The target is a protein from Candidatus Beckwithbacteria that contains the N-terminal domain of the ATP synthase F1 delta/epsilon subunit.

Target sequence: MAEDKSKLHLIIVDPDKIIYEGDALRVFAPGKIAELALLPQHTPLYSELTAGTIKVEEVSGGNQEFKIDGGVAKIQNNELHILIGF

The site lies mostly on beta strands and mixes hydrophobic, polar and charged side chains. The binder is a 117-residue nanobody (VHH).

Starting binder sequence: QVQLAESGGGLVQPGGSLRLSCSASGGTSGITNMGWYRQAPGKQRELVASILRSRRKYTNYADSVKGRFTISRDNVEKRVYLEMNNLKPEDTAVYYCNAKRGRRDYWGQGTQVTVSS

Here is the predicted structure of the unmutated complex.
Amino acid sequence: MAEDKSKLHLIIVDPDKIIYEGDALRVFAPGKIAELALLPQHTPLYSELTAGTIKVEEVSGGNQEFKIDGGVAKIQNNELHILIGF
Amino acid sequence: QVQLAESGGGLVQPGGSLRLSCSASGGTSGITNMGWYRQAPGKQRELVASILRSRRKYTNYADSVKGRFTISRDNVEKRVYLEMNNLKPEDTAVYYCNAKRGRRDYWGQGTQVTVSS
Repeated sequence: MAEDKSKLHLIIVDPDKIIYEGDALRVFAPGKIAELALLPQHTPLYSELTAGTIKVEEVSGGNQEFKIDGGVAKIQNNELHILIGF
Repeated sequence: QVQLAESGGGLVQPGGSLRLSCSASGGTSGITNMGWYRQAPGKQRELVASILRSRRKYTNYADSVKGRFTISRDNVEKRVYLEMNNLKPEDTAVYYCNAKRGRRDYWGQGTQVTVSS
């Protein structure tokens, strides 16, 4: 069965644990060249992230921000995984 | 299934303080973050504050409450608190405790906070 196509499932992890998990309408992340806008039904992508801020527009009705020193983002099949702190 | 119980809302004068409490029970293993959202009549629900369930105390606050509100947690009792100081009429809303586990959000019933002179 297909998952809900109107939202991303976001997981942010560091080497120790999951530091955020939730559904998002849109996520912005600091890409190497430019800010990435990550939306539902995005084509598969791996990208390195620079220092900056991850911005999350939550399905639950909030805007969360996470300052990072860098990382890697993977989006595929409405799953967005961001690894930081390595 | 996570069950959330809120307490601590009420009526307070501008400049006053309240402390909200939320306790989580049931299947609390795997909760990644807890927080407080609020909704005033005719407005969209907004994040007020959130905190991770880990020893690293990553917190987020809405800009409108920074410096006035503090979120904290008690790992022993699985409680999350929202200390609200210097309350303003625009803080009037129903405040909801939220916990995120996997693909699900769990919500309390809400507690009314009214700031009125």

Residues are numbered sequentially along each chain, not by an antibody scheme. All structures and binding effects here are computed rather than measured. Each mutant is made from, and compared with, the best binder so far, called the template.

## Mutant 1: R55D

Could R55D, in CDR2, be a favourable change for binding? Yes, it is predicted to be favourable. The arginine has no steady partner, whereas the aspartate rests against target K17 and forms a salt bridge with it. Offering that lysine an opposite charge probably outweighs the losses nearby: binder S54 leaves target K17, and binder R56 loses its salt bridge to target D14. R55D joins the template.

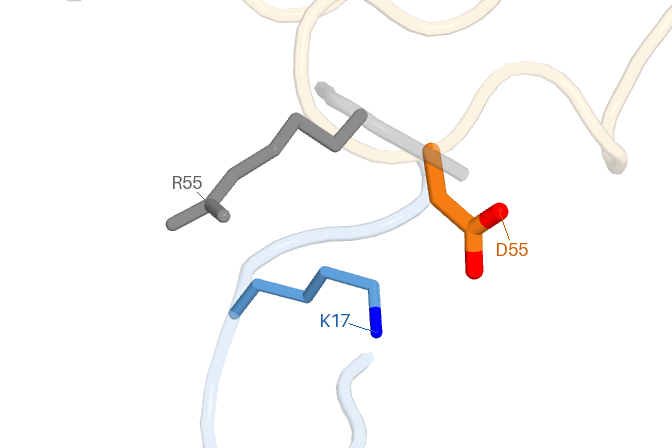
R55D beside target K17, with the old binder laid onto the new pose, the old side chain gray, the new one orange and target residues blue. Throughout, dashed lines are the polar contacts of just the one model drawn; the text goes by what most predictions agree on, which may be fewer bonds.

## Mutant 2: L52F

Is binding preserved, improved or reduced following L52F in CDR2? Predicted binding is reduced. Both side chains lie against target I19, so the larger ring finds no new partner. Binder R56 regains its salt bridge to target D14, and the contacts leave the decline unexplained.

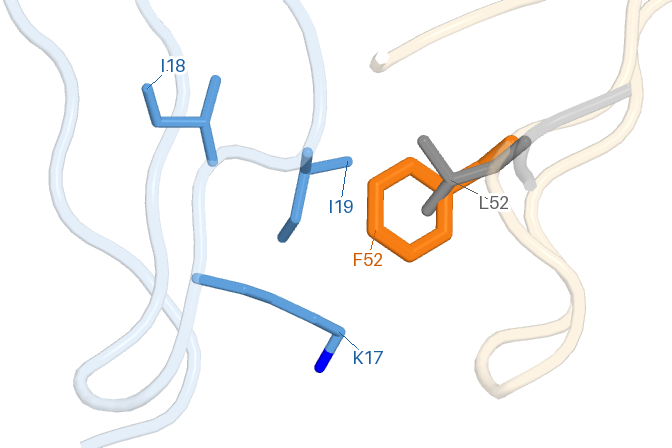
L52F with target K17, I18 and I19.

## Mutant 3: Y58D + G102A

Would Y58D + G102A make a stronger or a weaker candidate? Much weaker, the prediction suggests. In CDR2, Y58 lies against target I19, while aspartate finds no lasting contact. In CDR3, A102 only grazes target H9 and E21, much as glycine grazes E21. Binder S54 and R56 pick up target K17 and I19 respectively, but D55 loses its hold on that lysine. Trading a ring for a charge beside isoleucine may be costly, though neither change is tested alone.

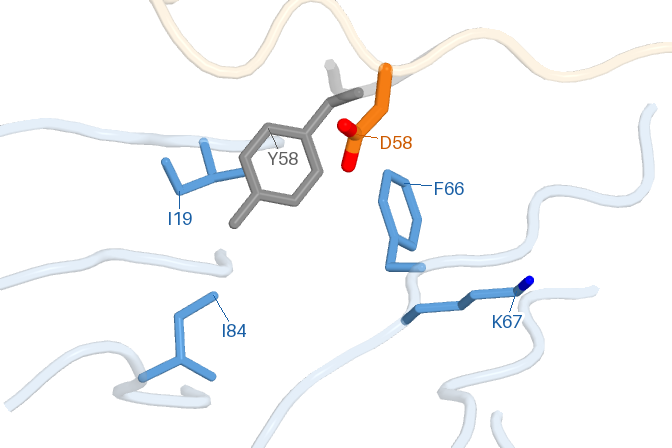
Y58D with target I19, F66, K67 and I84.

## Mutant 4: G102V

Is binding lower or higher after G102V in CDR3? Lower, as modelled. Valine presses against target E21, which glycine hardly reaches. A hydrophobic group may be a poor neighbour for that carboxylate, or the loop may need glycine's flexibility.

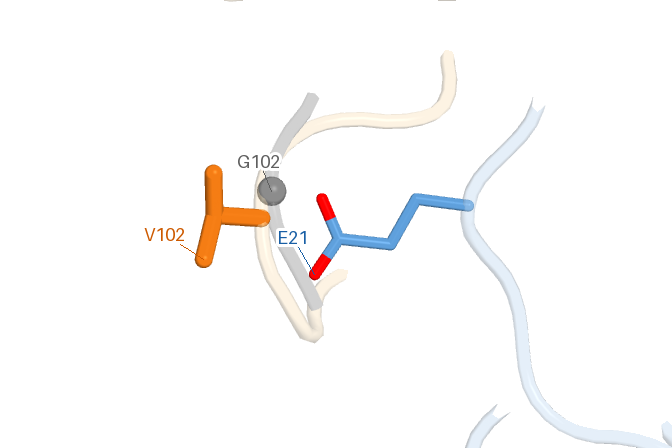
G102V beside target E21.

## Mutant 5: R103L + D105A

Is R103L + D105A, in CDR3, predicted to strengthen or weaken binding? It is predicted to weaken it greatly. In the template, R103 lies against target H9 and forms a salt bridge with target E79, while D105 just brushes target S60. The mutant cannot be placed reliably on the target. Losing the arginine's charge is a plausible cause, but the effects of the two changes cannot be separated.

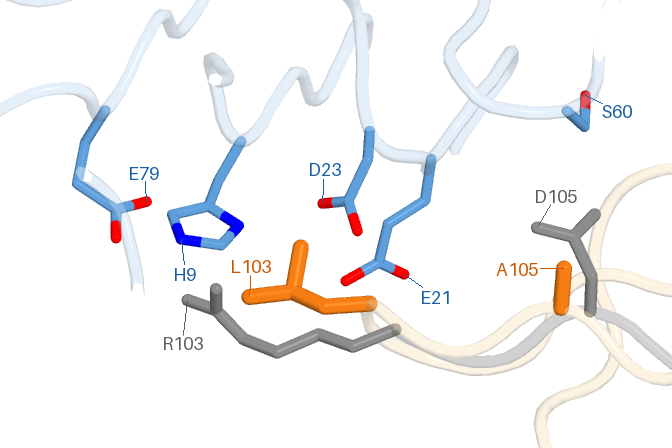
R103L + D105A with target H9, E21, D23, S60 and E79.

## Mutant 6: L52E

Is L52E, in CDR2, a favourable change? It is predicted to be neutral. Glutamate keeps leucine's contact with target I19, presumably through its methylene groups, and binder Y58 gains a hydrogen bond to the backbone of target K67. The position appears to tolerate polarity, but the template keeps leucine.

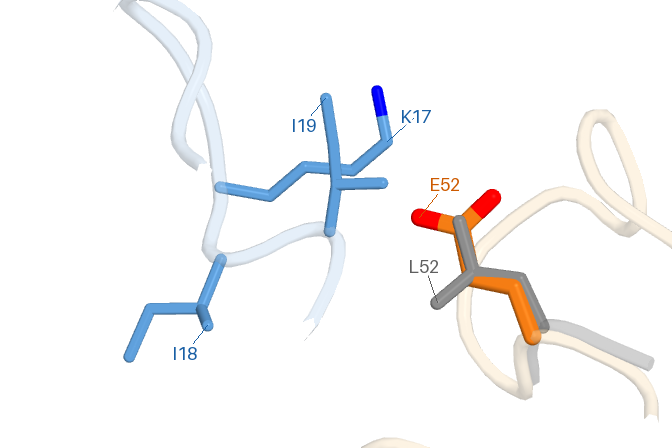
L52E with target K17, I18 and I19.

## Mutant 7: K100M

Does K100M, in CDR3, preserve, improve or reduce binding? It sharply reduces predicted binding. Lysine lies against target Y20 and forms a salt bridge with target E58. Methionine offers a similarly long chain without the charge, and its complex is too uncertain to interpret. Hydrophobic length alone seems insufficient.

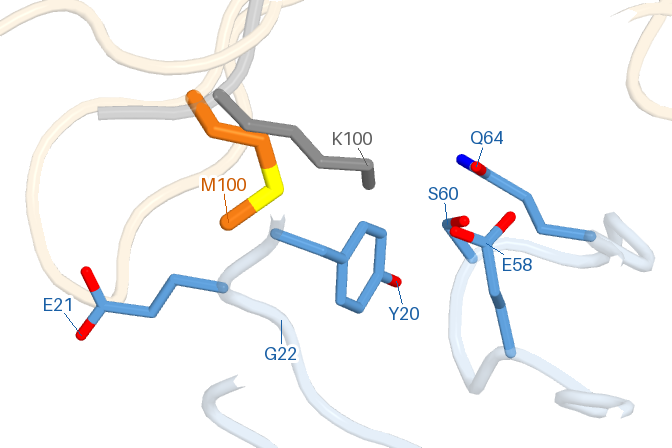
K100M with target Y20, E58 and their neighbours.

## Mutant 8: K100V

Would K100V be a stronger or a weaker candidate? Far weaker, by prediction. No dependable binding arrangement emerges. Short, branched and neutral, valine cannot replace this CDR3 lysine's salt bridge to target E58, and it may also struggle to reach target Y20.

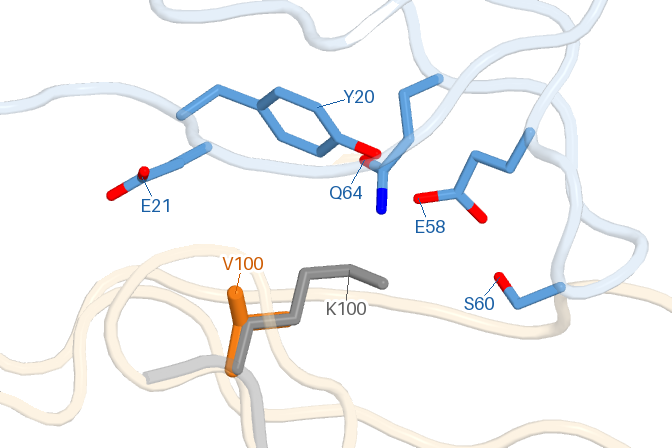
K100V laid onto the template's pose, near target Y20 and E58.

## Mutant 9: N33K

Is binding lower or higher after N33K in CDR1? Computed binding is much lower. The template's asparagine only skims target I19 and Y20, yet with lysine the binder has no convincing placement. A long, positive side chain may be hard to accommodate here, though the contacts cannot confirm this.

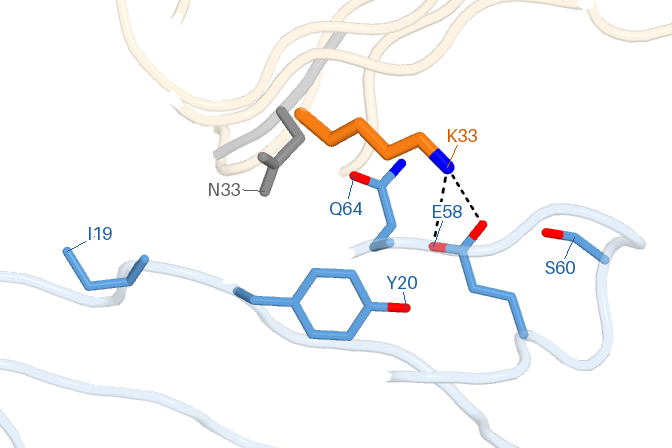
N33K with target I19, Y20, E58, S60 and Q64.

## Mutant 10: T28I + N33Q

Is T28I + N33Q, in CDR1, expected to strengthen or weaken binding? It is expected to strengthen it. Position 28 makes no lasting target contact before or after. At 33, light contact with target I19 and Y20 gives way to a hydrogen bond with target Q64. Glutamine reaches farther than asparagine without lysine's charge, which could explain the gain, although a contribution from T28I cannot be excluded. Both changes enter the template.

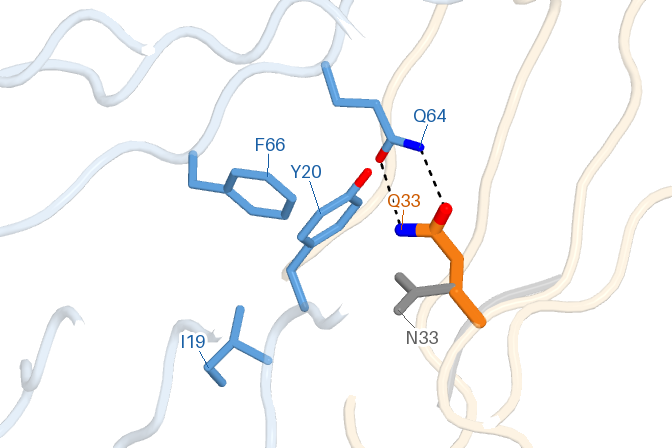
N33Q with target I19, Y20, Q64 and F66.

## Mutant 11: D105H

Would you call D105H, in CDR3, a favourable change? No, it is predicted to be highly unfavourable. Aspartate grazes target S60, and histidine adds only glancing contact with target G22 and D23, while binder Q33 settles against target Y20. These contacts do not explain so large a drop. The aspartate may help shape its own loop.

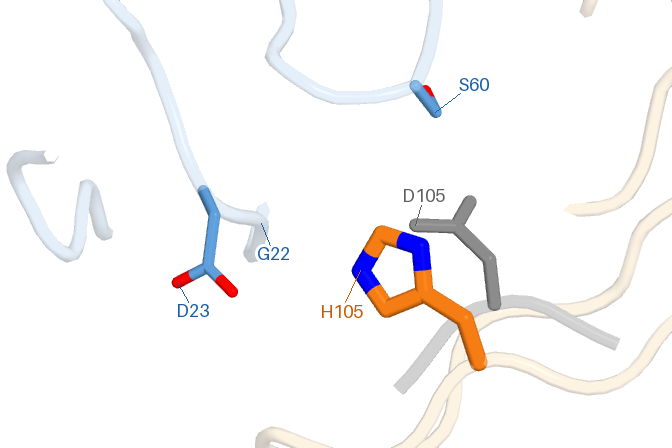
D105H with target G22, D23 and S60.

## Mutant 12: K100F

Is binding preserved, improved or reduced following K100F in CDR3? It is greatly reduced in the prediction. A phenyl ring could in principle pack with target Y20, as lysine does, but it cannot form the salt bridge to target E58. No trustworthy complex results, again suggesting that the charge matters.

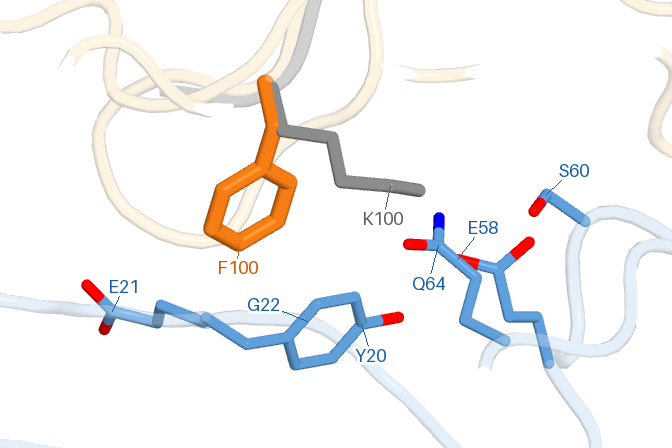
K100F laid onto the template's pose, near target Y20 and E58.

## Mutant 13: S50T + Y58N

Would S50T + Y58N, in CDR2, give a stronger or a weaker candidate? Much weaker, as computed. Serine's hydrogen bond to target Q64 fades to a faint touch with threonine, and asparagine loses the tyrosine's packing against target I19. Binder D55 also parts from target K17, as it does in Y58D + G102A. Y58 may therefore help position CDR2, but both mutants carry a second change.

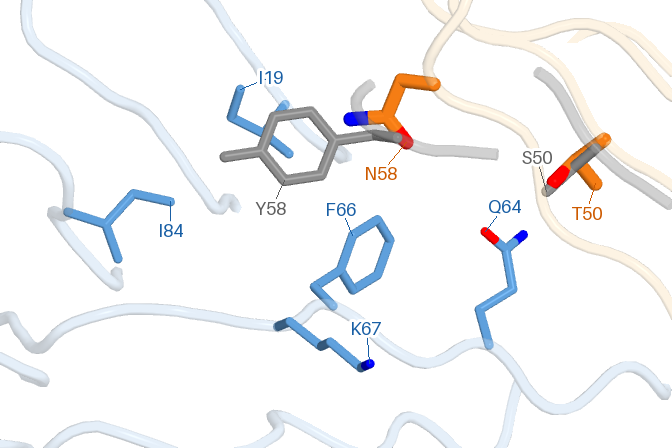
S50T + Y58N with target I19, Q64, F66, K67 and I84.

## Mutant 14: L52F

Is binding lower or higher after L52F, now that the template includes T28I + N33Q? Predicted binding is again lower. The CDR2 ring reaches target Y20 and F66 as well as leucine's partner, I19. The added contacts do not explain the result, and they caution against equating more packing with a better fit.

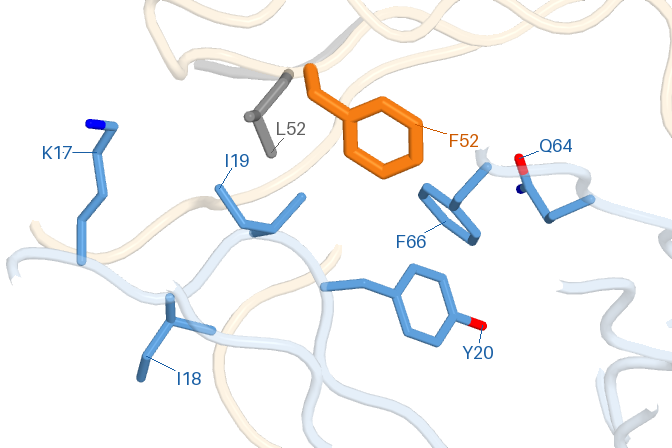
L52F with target I19, Y20, F66 and their neighbours.

## Mutant 15: S50N

Is S50N, in CDR2, predicted to strengthen or weaken binding? It is predicted to weaken it. Both residues form a hydrogen bond with target Q64, so no lost contact accounts for this. The space may suit serine's small size, which would also fit the threonine-containing mutant.

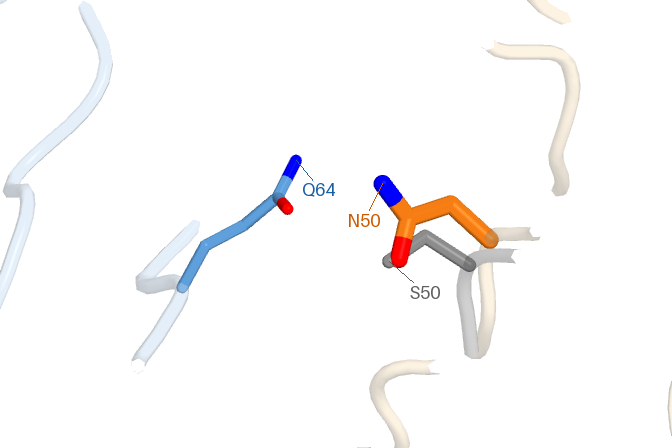
S50N beside target Q64.

## Mutant 16: L52H

Could L52H, in CDR2, be a favourable change? Yes, the prediction is favourable. Histidine keeps the contact with target I19, adds packing against target K17 and forms a hydrogen bond to the backbone of target I18. Neither phenylalanine nor glutamate makes that bond, so a compact ring with well-placed nitrogens probably suits this strand. L52H joins the template.

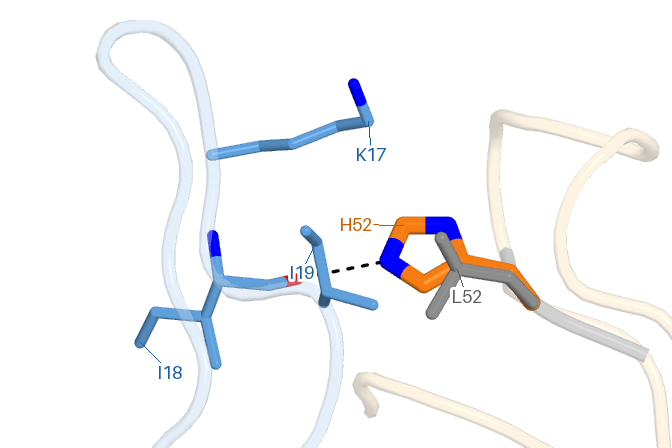
L52H with target K17, I18 and I19.

## Mutant 17: D55Y

Does D55Y, in CDR2, preserve, improve or reduce binding? It reduces modelled binding. Tyrosine still leans on target K17 but cannot form the salt bridge. Binder H52 also loses that lysine, binder N60 its hydrogen bond to target Q64, and binder R103 its salt bridge to target E79. With aspartate ahead of both arginine and tyrosine, negative charge looks like the useful feature.

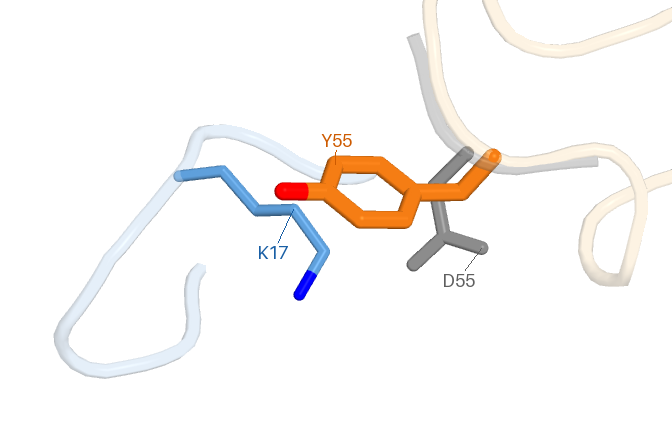
D55Y beside target K17.

## Mutant 18: K100T

Would K100T, in CDR3, be a stronger or a weaker candidate? It is expected to be far weaker. The binder's position becomes uncertain, as with every replacement tried here. A short hydroxyl-bearing side chain apparently cannot stand in for lysine's reach along target Y20 and its charge pairing with target E58.

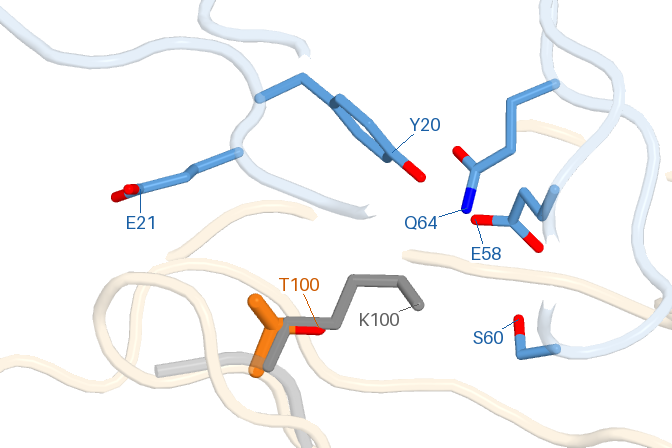
K100T laid onto the template's pose, near target Y20 and E58.

## Mutant 19: T32Y

Is binding lower or higher after T32Y in CDR1? Lower, according to the prediction. Threonine rests on target I18, whereas tyrosine spreads across target I18, I19, Y20 and E21 and forms a hydrogen bond to the E21 backbone. Meanwhile, binder N60 loses its hydrogen bond to target Q64. The bulky ring may gain local contact by shifting the wider interface.

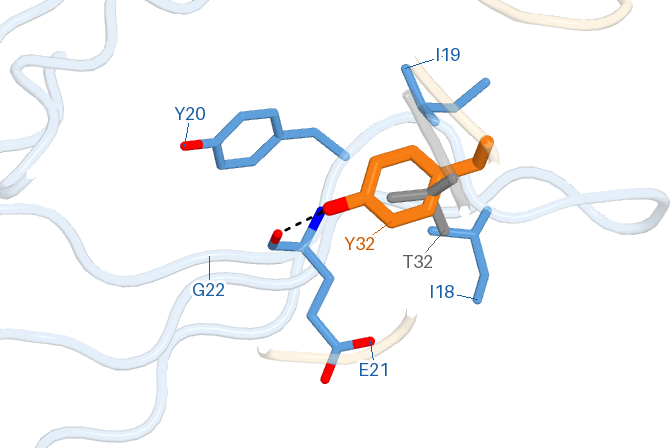
T32Y with target I18, I19, Y20, E21 and G22.

## What the target wants

The best design overall is mutant 16, which carries T28I + N33Q + L52H + R55D. Its predicted binding is far better than that of the starting binder, and its interface is modelled with confidence.

Final binder sequence: QVQLAESGGGLVQPGGSLRLSCSASGGISGITQMGWYRQAPGKQRELVASIHRSDRKYTNYADSVKGRFTISRDNVEKRVYLEMNNLKPEDTAVYYCNAKRGRRDYWGQGTQVTVSS

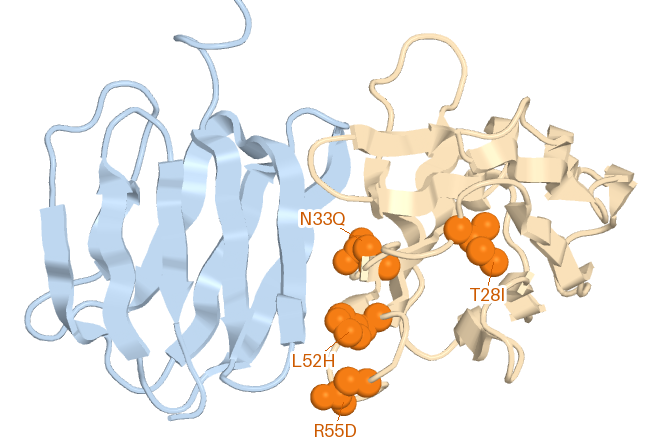
The whole final complex, with the target pale blue, the binder pale orange and the side chains that differ from the start as orange spheres.

The predictions favour matched charges: aspartate at binder 55 for target K17, and lysine at binder 100 to lie along target Y20 and pair with target E58. Arginine at binder 103, facing target H9 and E79, also looks valuable, though it is only replaced alongside another change.

Along the target's I18 to Y20 stretch, they favour a modest threonine at binder 32, a histidine at 52 that both packs and bonds to the backbone, and probably tyrosine at 58. Around target Q64, they favour neutral hydrogen-bonding groups: a small serine at binder 50 and probably glutamine at 33. The binder's framework residues Y37, L47, N60 and W107 complete the interface along target E58 to E65, but no mutant tests them.

The predictions argue against removing the charge at binder 55 or 100, placing lysine at 33 or phenylalanine at 52, and adding bulk at 32, 50 or 102. They also favour keeping binder D105, despite its slight contact. On this surface, well-placed charges and hydrogen bonds appear to count for more than extra packing.